A nanobody against a Bacillaceae endonuclease/exonuclease/phosphatase family protein

The surface this nanobody covered comprised one face of a helix, neighbouring strands with exposed backbone, and a largely polar loop. It belongs to an endonuclease/exonuclease/phosphatase family protein from Bacillaceae, possibly shown here as a single domain. Nothing below was measured: every structure and every effect on binding was predicted.

Target sequence: MLKILTWNINKGGSLQRINSIGQQINKHSADIVLLSEYWCGDKGVELQKQLSEYGYDYIVTSNGQPKQNHLLFASRYPFDVIPSSYQREKNKERWLEIKLIQQDLHILGIHIPTSQDNKTFG

Starting nanobody: QVQLVESGGGSVQAGGSLRLSCAASGQTSSLLAMGWFRQAPGKEREGVAALNTYDGKTYYADSVKGRFTVSLDNAKNTVYLQMNSLKPEDTALYYCAAGRTLLPKRIPKAAFQYWGQGTQVTVSA

Predicted complex (target, then binder):
Amino acid sequence: MLKILTWNINKGGSLQRINSIGQQINKHSADIVLLSEYWCGDKGVELQKQLSEYGYDYIVTSNGQPKQNHLLFASRYPFDVIPSSYQREKNKERWLEIKLIQQDLHILGIHIPTSQDNKTFG
Amino acid sequence: QVQLVESGGGSVQAGGSLRLSCAASGQTSSLLAMGWFRQAPGKEREGVAALNTYDGKTYYADSVKGRFTVSLDNAKNTVYLQMNSLKPEDTALYYCAAGRTLLPKRIPKAAFQYWGQGTQVTVSA
Repeated sequence: MLKILTWNINKGGSLQRINSIGQQINKHSADIVLLSEYWCGDKGVELQKQLSEYGYDYIVTSNGQPKQNHLLFASRYPFDVIPSSYQREKNKERWLEIKLIQQDLHILGIHIPTSQDNKTFG
Repeated sequence: QVQLVESGGGSVQAGGSLRLSCAASGQTSSLLAMGWFRQAPGKEREGVAALNTYDGKTYYADSVKGRFTVSLDNAKNTVYLQMNSLKPEDTALYYCAAGRTLLPKRIPKAAFQYWGQGTQVTVSA
């Protein structure tokens, strides 16, 4: 049975909050983690390092601009990233699909934009 | 947005050396990986050498270990590929690539979101 954790981390916040997020993910012991509102930067790097330390050796983020809400998959199992015919040029950071190789299972992450999110890009 | 510009390709005899450069510009502060792929005619693009920009850890394809060295000049946002002891089978179009994830044990294309236009390396017998 695969355990999937999904969490909107609201850009991550302080370093203390990043550490708390990492510890909660580790405590939950999910096989697959899908984070939304992941932001690139020093705190995002720290979270990826913690996920790797906790055994999530397979990490990918959505494509797009640095100052955007991204999706991040972290997995204990290897996966391929699946190019999507639905990926739009303007909102590609809000769509991320993986295929778990050994399980032959597709997982699609989507983050639906709000009017507030549209105003913060640029 | 990140732009990557390669230089340093050319023709060389077997046993020779070349140094490729790739200058990154734009929003480079979020990049976690930089490196090099290559594509020979009729073959799929393959990872050659890459590094994590955060801690400098490097990764190499088995076919180039001991001959190629990838390095980064953080001040110039420039990644280099030093290619020594070149062989005719190294002939390919070499692409610079950059991405936003830490590299695992290999150099997967999925980790890289930004790509250069490519620079040709030709190694004659």

Numbering runs sequentially along each chain, without an antibody scheme, and all mutations are in the binder. At the outset, the binder's Leu32 (CDR1), Tyr54 (CDR2) and Leu102 (CDR3) lay against the target helix bearing Val45, Gln48 and Lys49. Binder Gln27 rested on target Pro66, while Arg100 and Thr101 of CDR3 met the loop and strand respectively. Each variant was built on the current lead, initially this starting design, and compared with it.

When S30T/L32I/Y114E was introduced, the predicted complex was essentially no different. In CDR1, Thr30 sat more fully against target Cys40 and Pro66, and Ile32 covered target Val45 as leucine had. Glu114 in CDR3 gained a hydrogen bond to target Asn63. These contacts brought no net benefit, and the lead stayed.

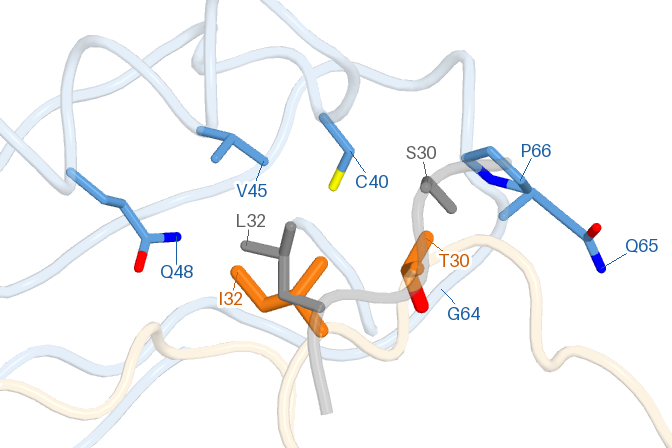
S30T and L32I near target Cys40, Val45 and Pro66, with old side chains gray, new ones orange and target residues blue. The close-ups each come from a single predicted structure, whose polar contacts are dashed; only those that persist from model to model count as bonds in the text.

The L32Q/Y114V form was predicted to grip the target less tightly and was dropped. It could not be placed reliably, so its contacts are unknown. Binder Tyr114 had only grazed target Gly64, making the polar glutamine opposite hydrophobic target Val45 the likelier cause.

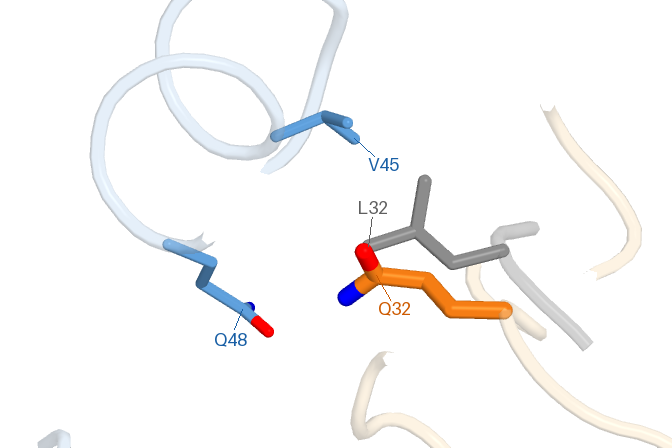
L32Q with target Val45 and Gln48.

Under Q27F/T101W, the computed affinity moved downward, with no dependable binding geometry, and the lead was unchanged. Binder Thr101 had fitted against target Ile59 and Val60, where an indole may simply be too large. The disturbance could equally have come from phenylalanine replacing the glutamine beside target Pro66.

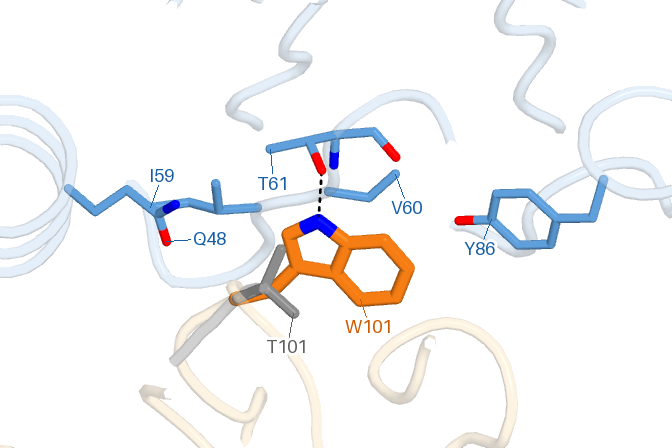
T101W with target Gln48, Ile59, Val60 and Thr61.

Per the model, Y54L/A110V probably left recognition of the target intact, without displacing the lead. Leu54 in CDR2 kept the tyrosine's contact with target Val45 but not with Lys49, while Val110 in CDR3 touched target Val81 as alanine had. Both positions seemed to tolerate an aliphatic substitute.

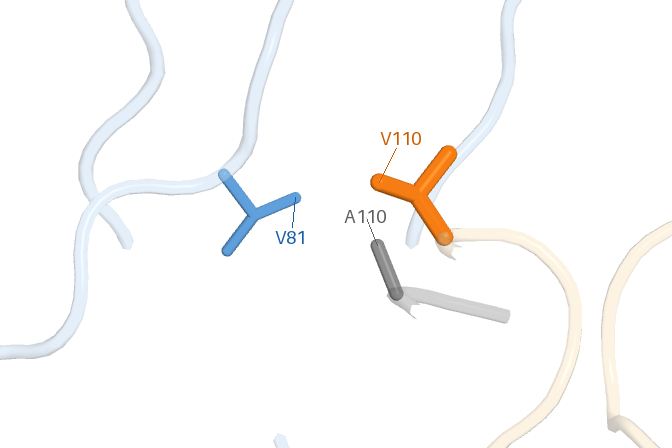
A110V with target Val81.

When T101S/A111S was introduced, the modelled complex was tighter, and this became the current lead. In CDR3, Ser101 gave up contact with target Val60 but stayed against Ile59 and hydrogen-bonded to its backbone. Ser111 brushed Ile59, where alanine had made no lasting contact. Binder Gln27 also gained a hydrogen bond to target Gln65, and binder Tyr114 to Asn63. Small hydroxyl groups plausibly suit a strand with accessible backbone, although neither mutation was tested alone.

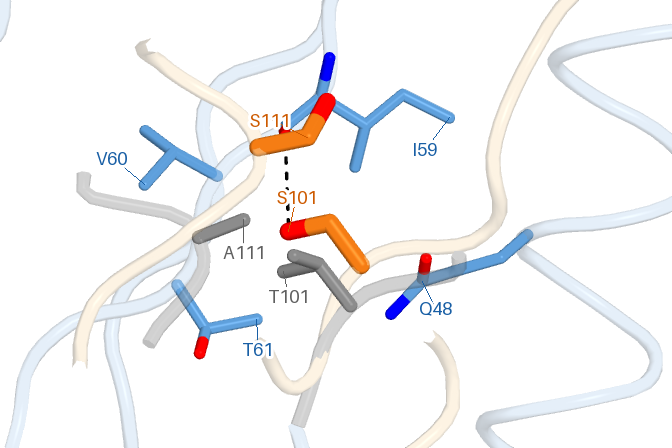
T101S and A111S with target Gln48, Ile59, Val60 and Thr61.

The S30D/K105R/Q113N form was predicted to grip more tightly and took over as lead. In CDR3, Arg105 formed a salt bridge with target Asp57, which lysine had not engaged, perhaps because a guanidinium group pairs well with a carboxylate. Asn113 turned a glancing contact into hydrogen bonds with the target's Thr61 backbone and Asn63, while binder Tyr114 lost its bond to Asn63. Asp30 in CDR1 added target Cys40 to the existing Pro66 contact. Any of these could have contributed.

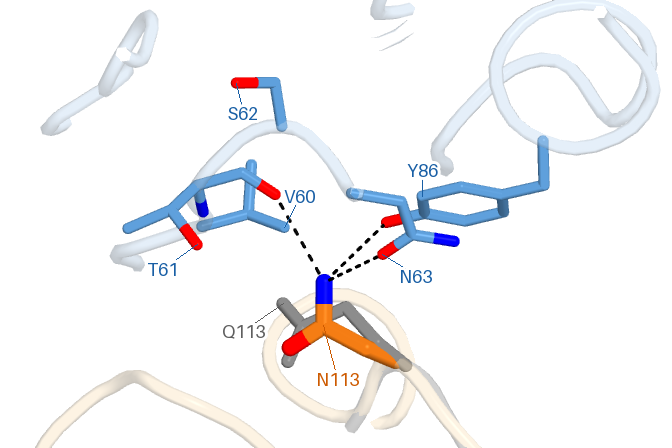
Q113N with target Val60, Thr61, Ser62 and Asn63.

Under R100F/S111G/N113Q, the expected affinity moved sharply downward, so the lead was retained. Binder Phe100 kept the main-chain bond to target Gln48 and reached Cys40, but could not reproduce arginine's hydrogen bonds to the backbone of target Ser62 and Gly64. Gly111 lost the bond that serine was by then making to the target's Ile59 backbone, and Gln113 touched target Asn63 without bonding to it. Together, these polar losses could account for the fall.

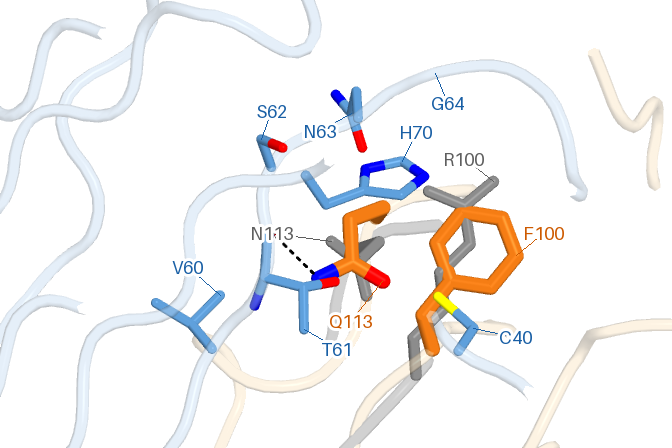
R100F and N113Q with target Cys40, Thr61, Ser62, Asn63 and Gly64.

Per the model, Y54S/R100Y/S111L probably impaired recognition severely, and it was discarded. No credible complex emerged. The mutations removed the ring lying over target Val45 and Lys49, the arginine bonded to the target loop, and the hydroxyl at the target's Ile59 backbone, so the cause cannot be narrowed down.

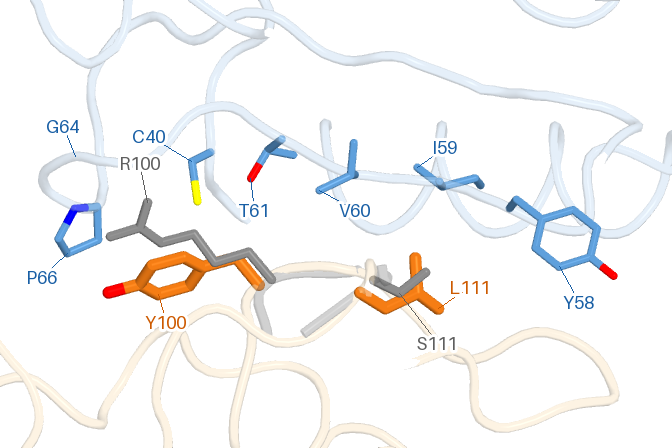
R100Y and S111L with target Cys40, Ile59, Thr61 and Gly64.

When Q27A/R100Y/P104I was introduced, the predicted complex was much weaker, leaving the lead in place. Binder Ala27 no longer reached target Gln65 or Pro66. Tyr100 leaned on target Cys40 and Pro66 but lacked arginine's bonds to the loop backbone. Ile104 in CDR3 kept contact with target Asp57 and traded Ser52 for Ile59. The added nonpolar contact apparently did not repay the lost hydrogen bonds.

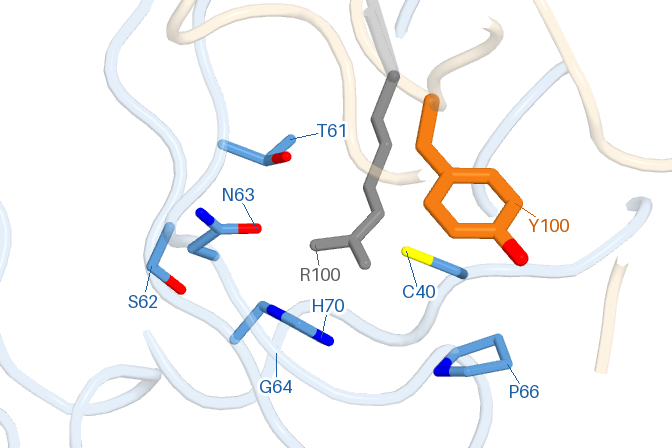
R100Y with target Cys40, Ser62, Gly64 and Pro66.

The A33S/K57S/P104A form was computed to grip more tightly and became the current lead. Binder positions 33 (CDR1) and 57 (CDR2) made no persistent target contact before or after, and Ala104 merely skimmed target Ser52 and Asp57, where proline had rested. The contacts do not explain the gain; removing proline may have let CDR3 settle differently.

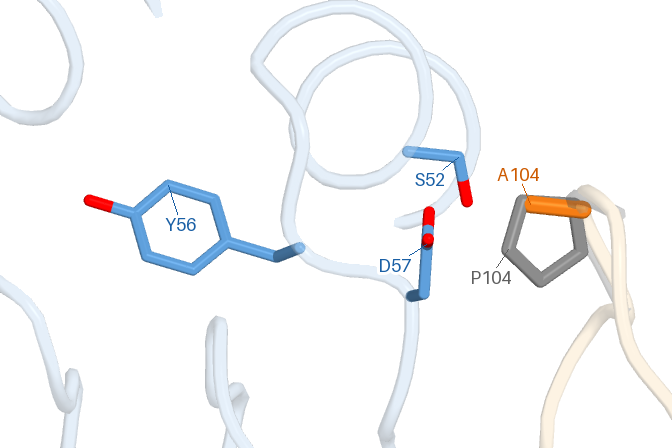
P104A with target Ser52, Tyr56 and Asp57.

Under Y54R/R100W/S111G, the modelled affinity moved downward, and the lead held. Binder Arg54 exchanged contact with target Val45 and Lys49 for a salt bridge to Asp42. Trp100 spread across target Cys40, Asn63, Gly64, Pro66 and His70 but lost the bond to the Ser62 backbone, and Gly111 again forfeited its bond to target Ile59. Even this broad aromatic contact seemed not to offset what was given up.

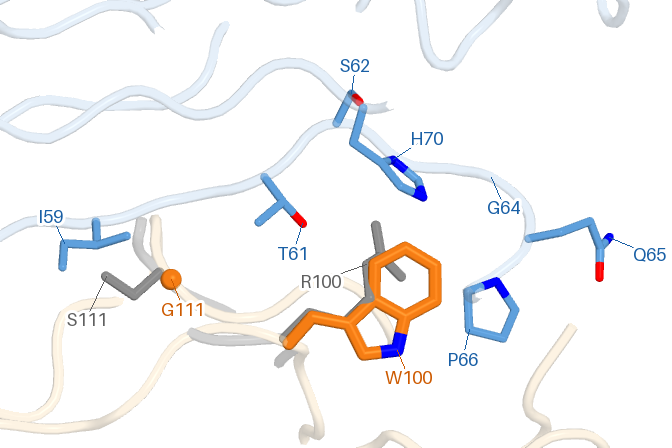
R100W and S111G with target Ile59, Ser62, Gly64, Pro66 and His70.

Per the model, D30W/R100F/R105K probably impaired recognition greatly, and it was not kept. Binder Trp30 extended its contact to target Gly41, but Phe100 lost the bond to the target's Ser62 backbone and Lys105 let go of target Asp57. Binder Gln27 also lost its bond to target Gln65. As before, lysine did not make arginine's salt bridge, suggesting that charge alone was insufficient at 105.

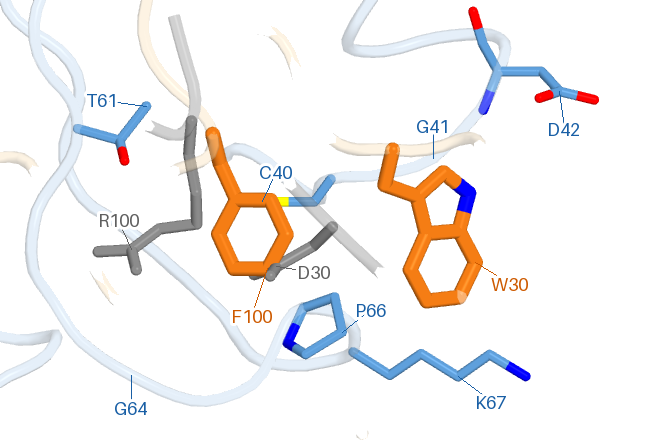
R100F and D30W with target Cys40, Gly41, Gly64 and Pro66.

When S29T/L32V/N113D was introduced, the complex was predicted to be far weaker, so the lead stood. In CDR1, Thr29 lost a marginal contact with target Pro66, and Val32 still met target Val45. Asp113 lost the hydrogen bonds to target Thr61 and Asn63, and binder Ser101 lost its nonpolar contact with Ile59. Aspartate resembles asparagine in shape but is charged and lacks a side-chain donor, making it the most plausible culprit.

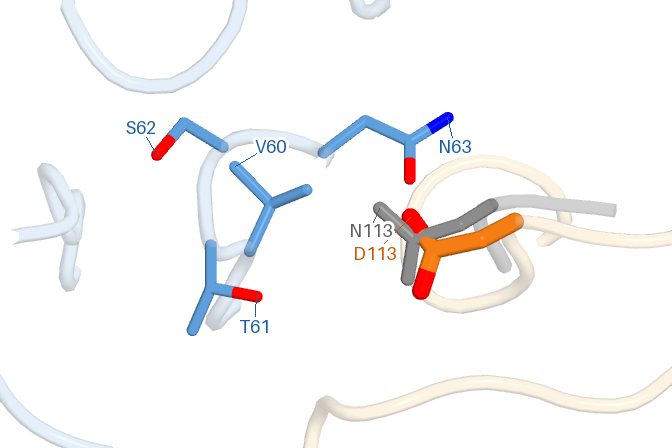
N113D with target Val60, Thr61, Ser62 and Asn63.

The Q27R/Y54L/S111R form was expected to grip far less tightly and was set aside without a trustworthy model of the complex. Y54L had been tolerated earlier, which points toward the arginines. One replaced the glutamine bonded to target Gln65; the other put a long, charged side chain where serine had fitted against the target's Ile59 backbone.

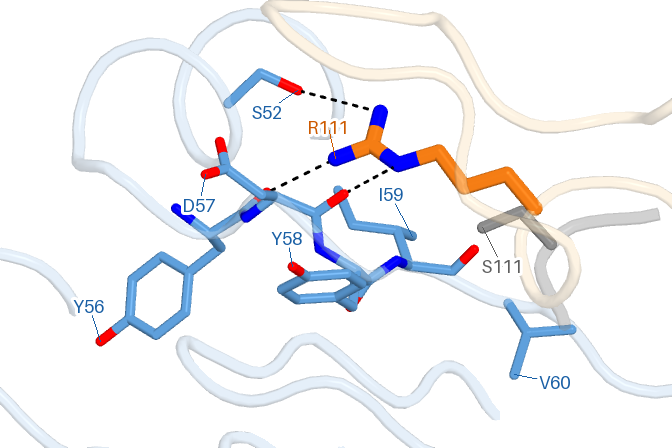
S111R with target Asp57, Tyr58, Ile59 and Val60.

Under D30I/R105F/R106Y, the computed affinity moved steeply downward, and the lead remained. The variant's position on the target was uncertain. In the lead, binder Arg105 and Arg106 both formed salt bridges with target Asp57, and Arg106 also lay against and hydrogen-bonded to target Tyr58. Neutral rings cannot supply that charge pairing, though the isoleucine introduced beside target Cys40 and Pro66 may have mattered too.

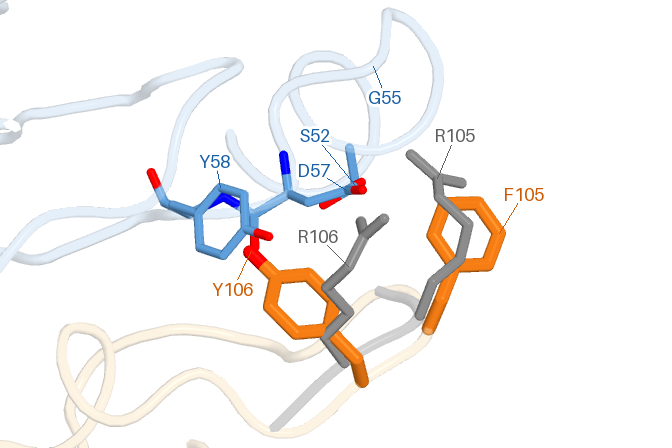
R105F and R106Y with target Ser52, Asp57 and Tyr58, the variant being laid onto the earlier design's pose.

Per the model, S101G/A104V probably impaired recognition, and it was not carried forward. Binder Val104 restored fuller contact with target Ser52 and Asp57, while Gly101 lost serine's hydrogen bond and close fit to target Ile59. The missing hydroxyl is a reasonable explanation, but extra bulk at 104 may also have been unhelpful.

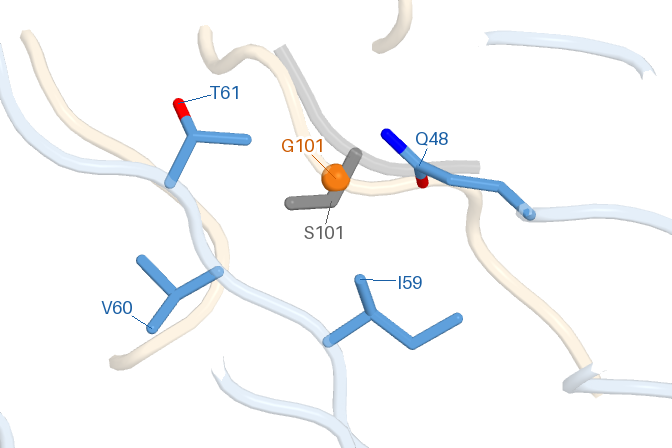
S101G with target Gln48, Ile59, Val60 and Thr61.

The best design overall therefore carried S30D/A33S/K57S/T101S/P104A/K105R/A111S/Q113N. It was predicted to bind far better than the starting nanobody, with moderate confidence in the modelled interface.

Final nanobody: QVQLVESGGGSVQAGGSLRLSCAASGQTSDLLSMGWFRQAPGKEREGVAALNTYDGSTYYADSVKGRFTVSLDNAKNTVYLQMNSLKPEDTALYYCAAGRSLLARRIPKASFNYWGQGTQVTVSA

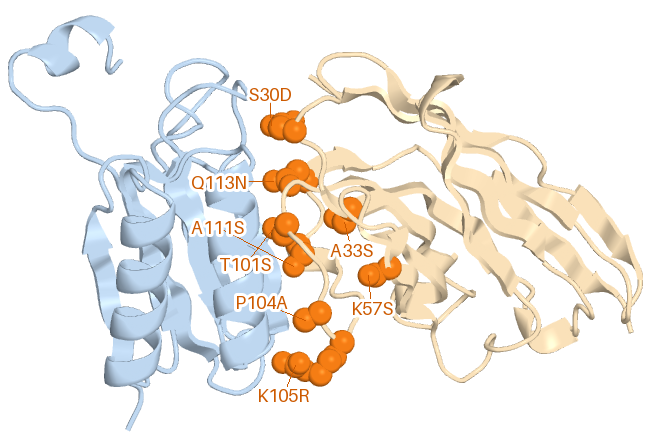
The whole final complex, with the target pale blue, the binder pale orange and side chains that differ from the start as orange spheres.

For this target, the predictions favored a CDR3 that satisfied exposed backbone with polar side chains: serines at binder positions 101 and 111 for target Ile59, asparagine at 113 for Thr61 and Asn63, and arginine at 100 for Ser62. They also favored arginines at 105 and 106 around target Asp57, with alanine at 104. Over the target helix, the preferred designs kept hydrophobic or aromatic side chains at binder positions 32, 54 and 102, while binder Gln27 and Asp30 covered the loop around target Pro66.

The predictions argued against aromatic rings at binder position 100, glycine or bulky residues at 101 and 111, aspartate at 113, and giving up the arginines facing target Asp57. Because mutations always came in groups, these preferences remain inferences, but variants that traded hydrogen bonds for more nonpolar contact repeatedly had lower predicted affinity.